# Changing a minibinder against an ANTAR domain-containing protein

The target is an ANTAR domain-containing protein from Nocardiaceae.

Target sequence: MSQQSTDRHPASTSHASSLAEFARSLRDTRRSMPETISEILRTAIRLIPGATVGCVTTVSKGERTVVASTDPVAEELCRLQYELDEGPIPTEVRHFDVVVSDDLTSEPRWPEFAVLAVGEGFKSLAAFQLYSNADDLGALVFYSDEPGAFDADAVEIGEALAAHAAIAMLGARDNEQFRAGLASRDIIGQAKGMIMERYDLDAVQAFELLAKLSQQQNLPLHRVARDLVETDHPTNSTF

Starting binder sequence: SEERLRRLYSEENLRRSSNIELLLLFNALDMLYERGEVSEELFEELIEVVEKVMEENGVPVPDYEWKRRRRR

A model of the two together, with the target as the first chain:
Amino acid sequence: MSQQSTDRHPASTSHASSLAEFARSLRDTRRSMPETISEILRTAIRLIPGATVGCVTTVSKGERTVVASTDPVAEELCRLQYELDEGPIPTEVRHFDVVVSDDLTSEPRWPEFAVLAVGEGFKSLAAFQLYSNADDLGALVFYSDEPGAFDADAVEIGEALAAHAAIAMLGARDNEQFRAGLASRDIIGQAKGMIMERYDLDAVQAFELLAKLSQQQNLPLHRVARDLVETDHPTNSTF
Amino acid sequence: SEERLRRLYSEENLRRSSNIELLLLFNALDMLYERGEVSEELFEELIEVVEKVMEENGVPVPDYEWKRRRRR
């Protein structure tokens, strides 16, 4: 076995096995994105010693919202970071994949946020950027009531879970766009059927007429199709 | 059939049609004529009525050169 010596990770085999089992469970269930994120957070609390609570935020058109959290205090600390314009999410995560504070009682980067977090009983944190290509999707943040809870092994686990969270969030966005595309094709089919029935034409001829109208009106096919369907058959909730 | 076309292209039906429906009816008749599915006599009769209603409604009649020659 020639390559065991080149990629040595002291605890990677136990982490990799647990993460692999978790990844398979995510694909098999087809949970909603918030449910998937909640499961990721629960898994992180189970796998990272000392991790007490966690939170995931998302970014859409410049607005940040909380997708899921394990405890209302984690959600509030995420919101407080934005109110203060201080903390791992607003100041660090956009520049670094991972941000760790080993001891919040002596954290110079975020003096006001750190005091509030310590006031809630937390002594360390780790934050992970969620991104795809150039897009910032959000952040995954964990807090601990112990200093130094997020060592290299914890960071490795957190990075893997962050990748799964990013995939889940990206998939949810693609599903919304895919569903919109299906709706457009449905109305085009309705218009084709109407043209075929009314004018005694075949499907090819009906589509050619829709395409010609689209060109003549300088409108997308689905808008022309909708205009025809709504003019001839006003919206009827029954099929 | 000829009976169906005469109903679809009746002046009464055309005057009840929206502007996009009028344009559809114009294009459909043109397509049927090009395919030889409407006689020249029926085409000339129906296309003149469609163009009349389109003009009254302010719908631009498509600029097809063969149609201009047939509007005598």

Every structure here, and every verdict on whether a change helps, harms or leaves binding alone, is computed rather than measured.

## Leu8Asn/Glu21Ala

The binder carrying Leu8Asn/Glu21Ala is less likely to bind, by the model, than the starting design, which serves as the reference. Leu8, in the binder's first helix, lies against the target's Arg198 and Tyr199. Glu21, in its third helix, forms a salt bridge with the same arginine and touches the target's Thr231, though it also sits near the like charge of Asp232.

The mutant cannot be placed on the target with any certainty. Asparagine is more polar than leucine and alanine cannot form a salt bridge, so both changes plausibly loosen the hold on Arg198, but their effects cannot be separated. Neither is kept.

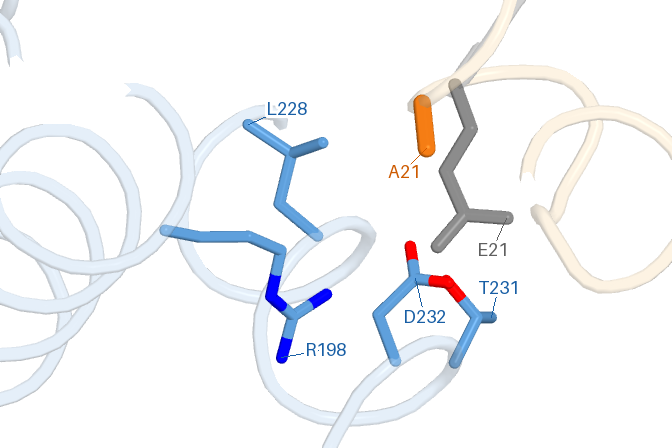
Glu21Ala beside the target's Arg198, Leu228, Thr231 and Asp232, with the old side chain in gray, the new one in orange and target residues in blue. In every panel, a dashed line is a polar contact in that particular model; a bond that most other predictions lack is treated as absent in the text.

## Leu23Val/Leu32Gln

Computed binding goes down with Leu23Val/Leu32Gln. Both positions are in the binder's third helix, where Leu23 rests against the target's Leu213, Gln216 and Gln217, while Leu32 only grazes its Leu201.

The model finds no reliable arrangement for this complex either. Valine's shorter reach at a well-engaged position is a reasonable suspect, although the glutamine could contribute too. Both leucines stay.

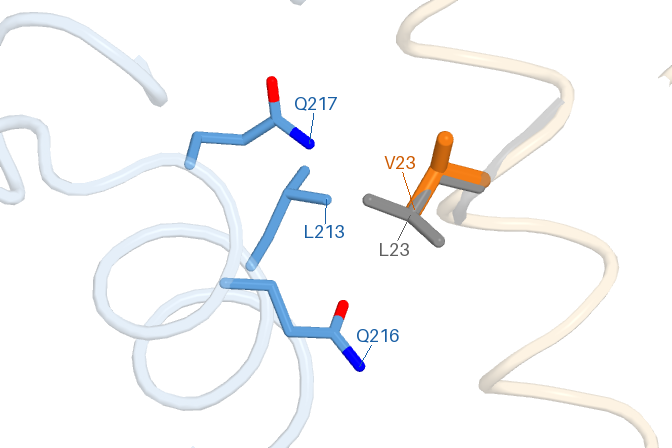
Leu23Val with the target's Leu213, Gln216 and Gln217.

## Glu21Arg

Glu21Arg, a charge reversal on the binder, brings a predicted loss. The new arginine touches the target's Asp232, which might seem a good match, but the salt bridge to the target's Arg198 is replaced by two positive charges close together. That trade probably costs more than the contact with Asp232 returns, and the reference keeps its glutamate.

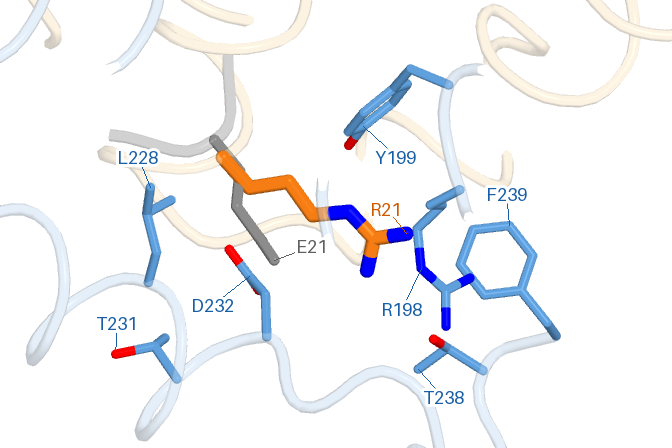
Glu21Arg among target residues including Arg198, Tyr199, Leu228, Thr231 and Asp232.

## Ala28Val

With Ala28Val, the binder is more likely to bind, by the model. Ala28, in the third helix, touches the target's Leu209. Valine holds that contact and also reaches the ring of the target's Tyr199. Its extra methyl groups appear to fill nonpolar space that alanine leaves empty, which is a common way to tighten an interface. This mutant becomes the reference.

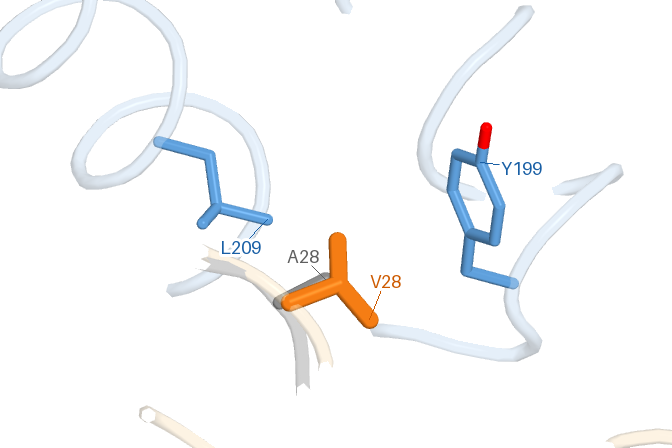
Ala28Val with the target's Tyr199 and Leu209.

## Glu21Val

Glu21Val lowers computed binding. Valine removes the binder's negative charge from beside the target's Asp232, but it also gives up the salt bridge with Arg198 and makes only glancing contact with the target's Tyr199, Leu228 and Thr231. The binder's Ile20 picks up a contact with the target's Gln217, evidently not enough to compensate. Valine seems too short to replace the salt bridge with useful packing, and the change is dropped.

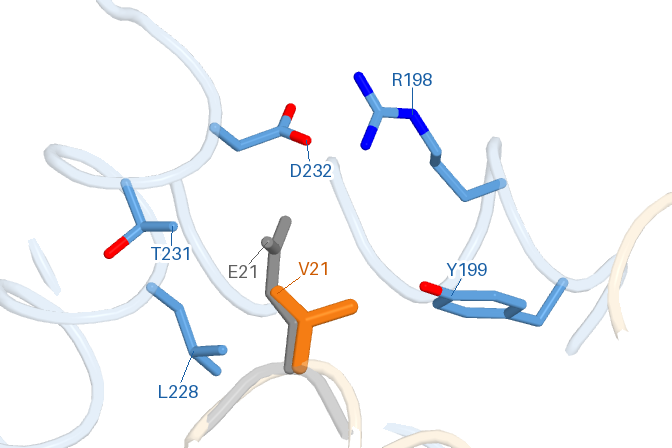
Glu21Val near the target's Arg198, Tyr199, Leu228, Thr231 and Asp232.

## Asp30Leu/Leu32Glu

Asp30Leu/Leu32Glu leaves predicted binding about where it was. Both third-helix residues are marginal to the interface. Asp30 brushes the target's Lys212, and leucine in its place has no lasting contact, while position 32 skims the target's Leu201 as either leucine or glutamate.

Elsewhere, the binder's Ile20 gains contact with the target's Gln217, while its Asn27 and Arg35 stop leaning on the target's Lys212 and Gln205, respectively. These shifts bring no net benefit, so the reference stands.

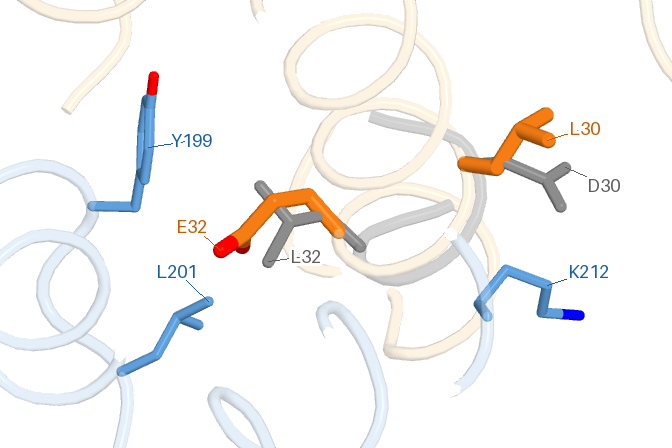
Asp30Leu and Leu32Glu with the target's Tyr199, Leu201 and Lys212.

## Leu24Ile

The result of Leu24Ile is a large predicted loss. The binder's Leu24 reaches from the third helix into a hydrophobic pocket formed by the target's Ile195, Tyr199, Leu209, Leu213 and Leu228. Isoleucine has the same atoms but branches closer to the backbone, and it misses Ile195 and Leu209.

The disturbance extends further. The binder's Arg4 loses its hydrogen bond to the backbone of the target's Glu197, and its Ile20 comes away from Leu228, although its Asn27 now touches Leu209. The pocket appears to care about shape as well as hydrophobicity, and leucine is retained.

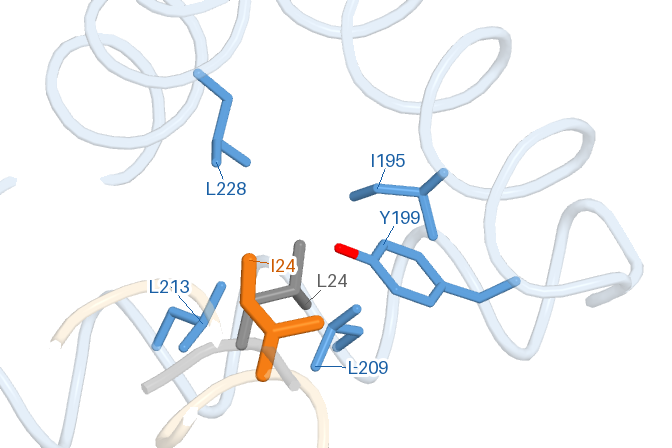
Leu24Ile with the target's Ile195, Tyr199, Leu209, Leu213 and Leu228.

## Leu24Trp

Computed binding falls sharply with Leu24Trp. The close contacts of the binder's leucine give way to a complex the model cannot settle on, so there are no trustworthy new contacts to read. Most likely tryptophan's broad, rigid ring system does not fit where leucine does. With isoleucine also faring badly, the pocket looks selective, and Leu24 stays.

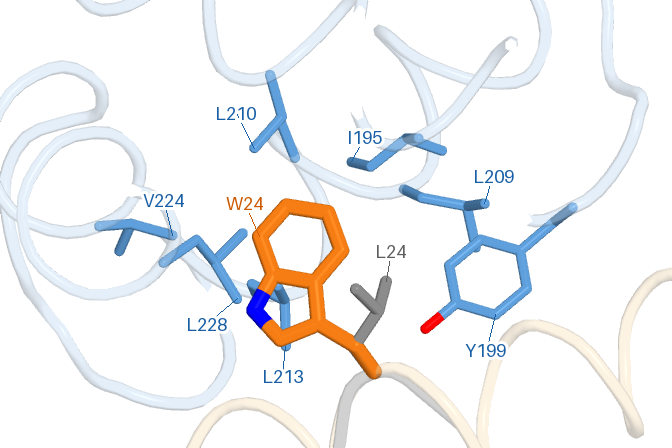
Leu24Trp laid onto the reference pose, among target residues including Ile195, Tyr199, Leu209, Leu213 and Leu228.

## Arg35Glu

Arg35Glu produces a predicted gain. In the reference, the binder's Arg35 lies against the target's Gln205 from the third helix and forms a salt bridge with its Glu208. Glutamate gives up that bridge and instead makes a hydrogen bond to Gln205.

A carboxylate is a good acceptor for a glutamine's amide hydrogens, and a salt bridge exposed to water is often worth little. That may be why the exchange pays, though the contacts alone would not have made it obvious. Glu35 joins Val28 in the new reference.

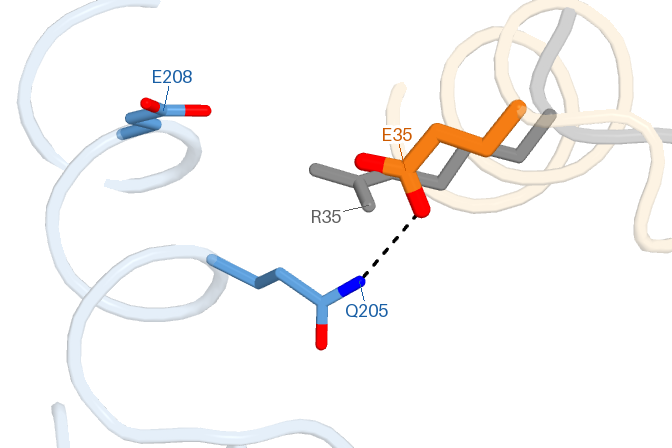
Arg35Glu with the target's Gln205 and Glu208.

## Asn19Asp

The model sees little difference in binding with Asn19Asp. This position, near the start of the binder's third helix, makes no persistent contact with the target as either residue. The added negative charge apparently has no partner to attract or repel, and the change is not adopted.

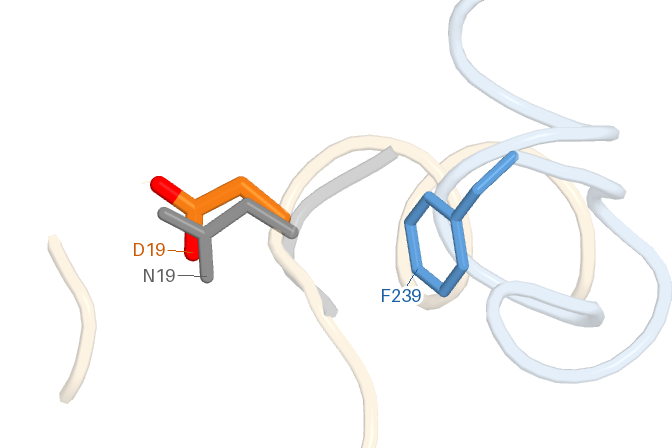
Asn19Asp with the target's Phe239.

## Leu5His/Lys52Arg

Leu5His/Lys52Arg is roughly neutral for predicted binding. Leu5 is in the binder's first helix and Lys52 in its fourth, and neither position engages the target consistently before or after the change. That probably explains why even replacing a hydrophobic residue with a polar one goes unnoticed. The reference is unchanged.

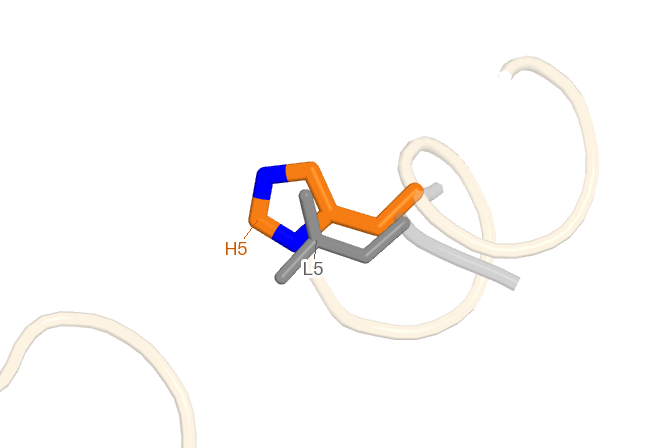
Leu5His on the binder, with no target residue near enough to be drawn.

## Glu21Phe/Leu25Ala

Computed binding goes up with Glu21Phe/Leu25Ala. The binder's Glu21 had offered a salt bridge to the target's Arg198 at the price of sitting near Asp232. Phenylalanine carries no charge and spreads its ring across the target's Met194, Arg198, Leu228, Thr231 and His233. One helical turn along, the binder's Leu25 had rested on the target's Tyr199, which alanine only just reaches.

The binder also shifts on the target: its Tyr9 now meets Tyr199, and its Leu24 lets go of Leu209. A large ring may supply the packing that valine at position 21 could not, and the smaller residue at 25 may allow the shift. Neither change is tested alone, so the credit belongs to the pair, and both enter the reference.

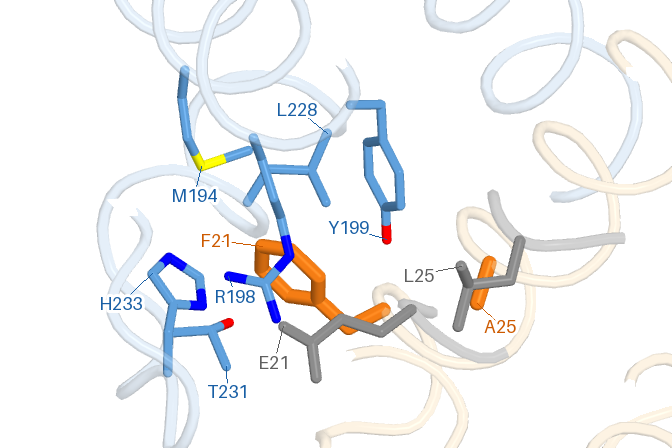
Glu21Phe and Leu25Ala with the target's Met194, Arg198, Tyr199, Leu228, Thr231 and His233.

## Ser18Asn/Phe21Met

The Ser18Asn/Phe21Met mutant is far less likely to bind, by the model. Ser18, in the loop before the binder's third helix, touches the target's Thr231, next to the broad patch covered by the binder's Phe21. With both replaced, no dependable placement emerges.

Flexible methionine may be a poor substitute for a flat ring, or asparagine may crowd the loop against the target. This mutant cannot distinguish the two explanations, and neither change is kept.

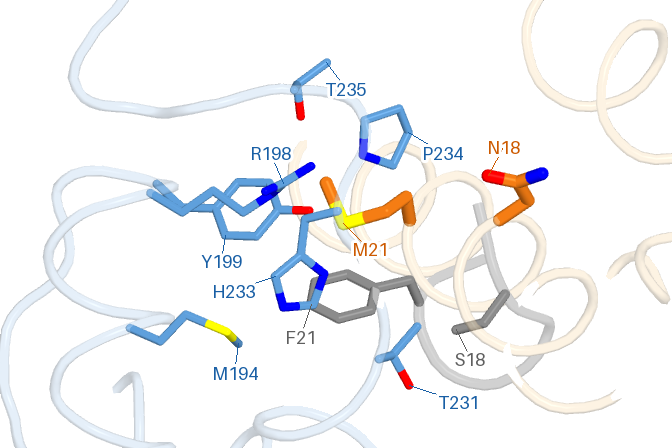
Ser18Asn and Phe21Met laid onto the reference pose, near target residues including Met194, Arg198, Thr231 and His233.

## Arg16Ile

Arg16Ile causes a steep drop in computed binding. Arg16, in the binder's second helix, makes only faint contact with the target's Pro234, and isoleucine makes no regular contact at all. So small a difference does not explain so large a loss. An effect on the binder's own shape or charge is possible but unproven. The arginine remains.

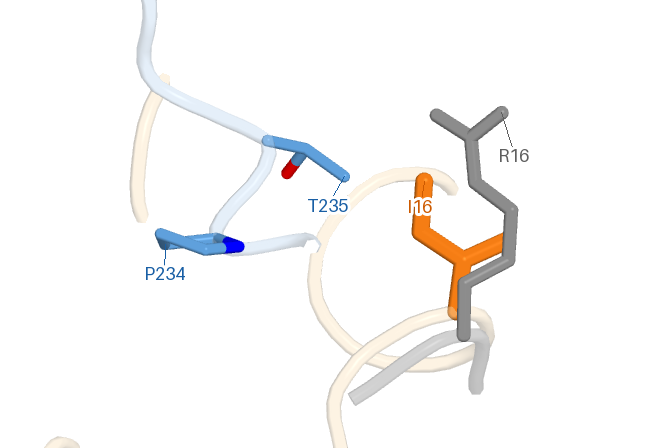
Arg16Ile with the target's Pro234 and Thr235.

## Asn27Phe/Met31Phe

A large predicted loss follows Asn27Phe/Met31Phe, both in the binder's third helix. Asn27 lies along the target's Lys212 and hydrogen-bonds to its Gln216. Phenylalanine touches both and adds Leu213, but cannot make the hydrogen bond. Met31 contacts the target's Gln205 and Leu209, whereas its replacement keeps only Gln205.

The binder's Glu35 also loses its hydrogen bond to Gln205. Together, the rings seem to trade well-placed polar interactions for bulk that this part of the target does not reward. The reference holds.

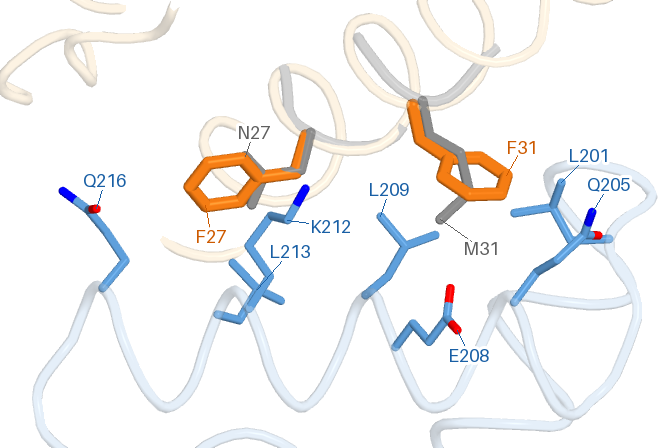
Asn27Phe and Met31Phe with target residues including Gln205, Leu209, Lys212, Leu213 and Gln216.

## Ile20Leu

Predicted binding holds about steady with Ile20Leu. Either residue, early in the binder's third helix, contacts the target's Leu213, Gln217, Asp227 and Leu228. This site seems indifferent to where the side chain branches, unlike position 24, where exchanging the same two amino acids is costly. With nothing gained, Ile20 stays.

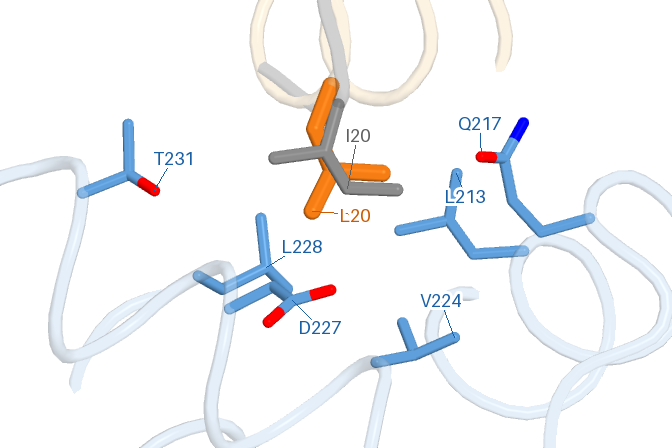
Ile20Leu among target residues including Leu213, Gln217, Asp227 and Leu228.

## What the target wants from a binder

The best design carries Glu21Phe/Leu25Ala/Ala28Val/Arg35Glu. By the model, it is far more likely to bind than the starting design, and its interface is predicted with confidence.

Final binder sequence: SEERLRRLYSEENLRRSSNIFLLLAFNVLDMLYEEGEVSEELFEELIEVVEKVMEENGVPVPDYEWKRRRRR

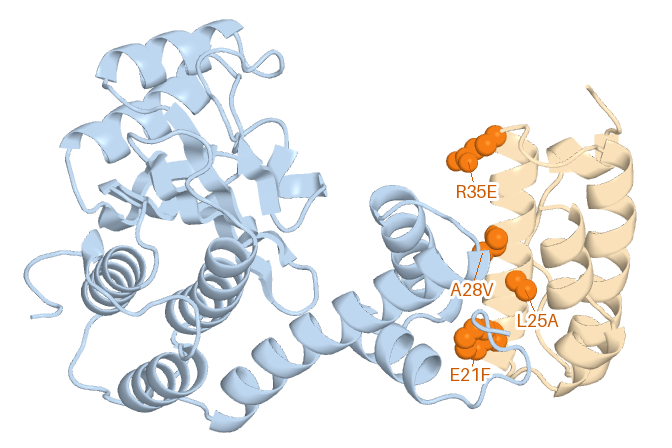
The whole final complex, with the target in pale blue, the binder in pale orange and the side chains that differ from the start as orange spheres.

The predictions favor a binder whose third helix presents closely fitted hydrophobic side chains. They prefer leucine at position 24, against the target's Ile195, Tyr199 and Leu213, and valine over alanine at 28, against Tyr199 and Leu209. They also favor phenylalanine at 21 together with alanine at 25, with the ring covering the patch around the target's Met194, Arg198 and His233. Position 20 accepts isoleucine or leucine. The binder's Ser18, Leu23 and Met31 add further contacts and seem worth keeping, though each is changed only as part of a pair.

Around this core, the favored design uses polar partners: its Asn27 hydrogen-bonds to the target's Gln216, and its Glu35 to Gln205. From the first helix, Arg4 bonds to the backbone of the target's Glu197 and Arg198, while Leu8 and Tyr9 lie against the target's Tyr199.

The model disfavors isoleucine or tryptophan at binder position 24, arginine or valine at 21, and phenylalanines at 27 and 31 together. It also disfavors isoleucine in place of Arg16, for reasons the contacts do not reveal. The changes tried at positions 5, 19, 30, 32 and 52, which have little or no contact with the target, make little predicted difference.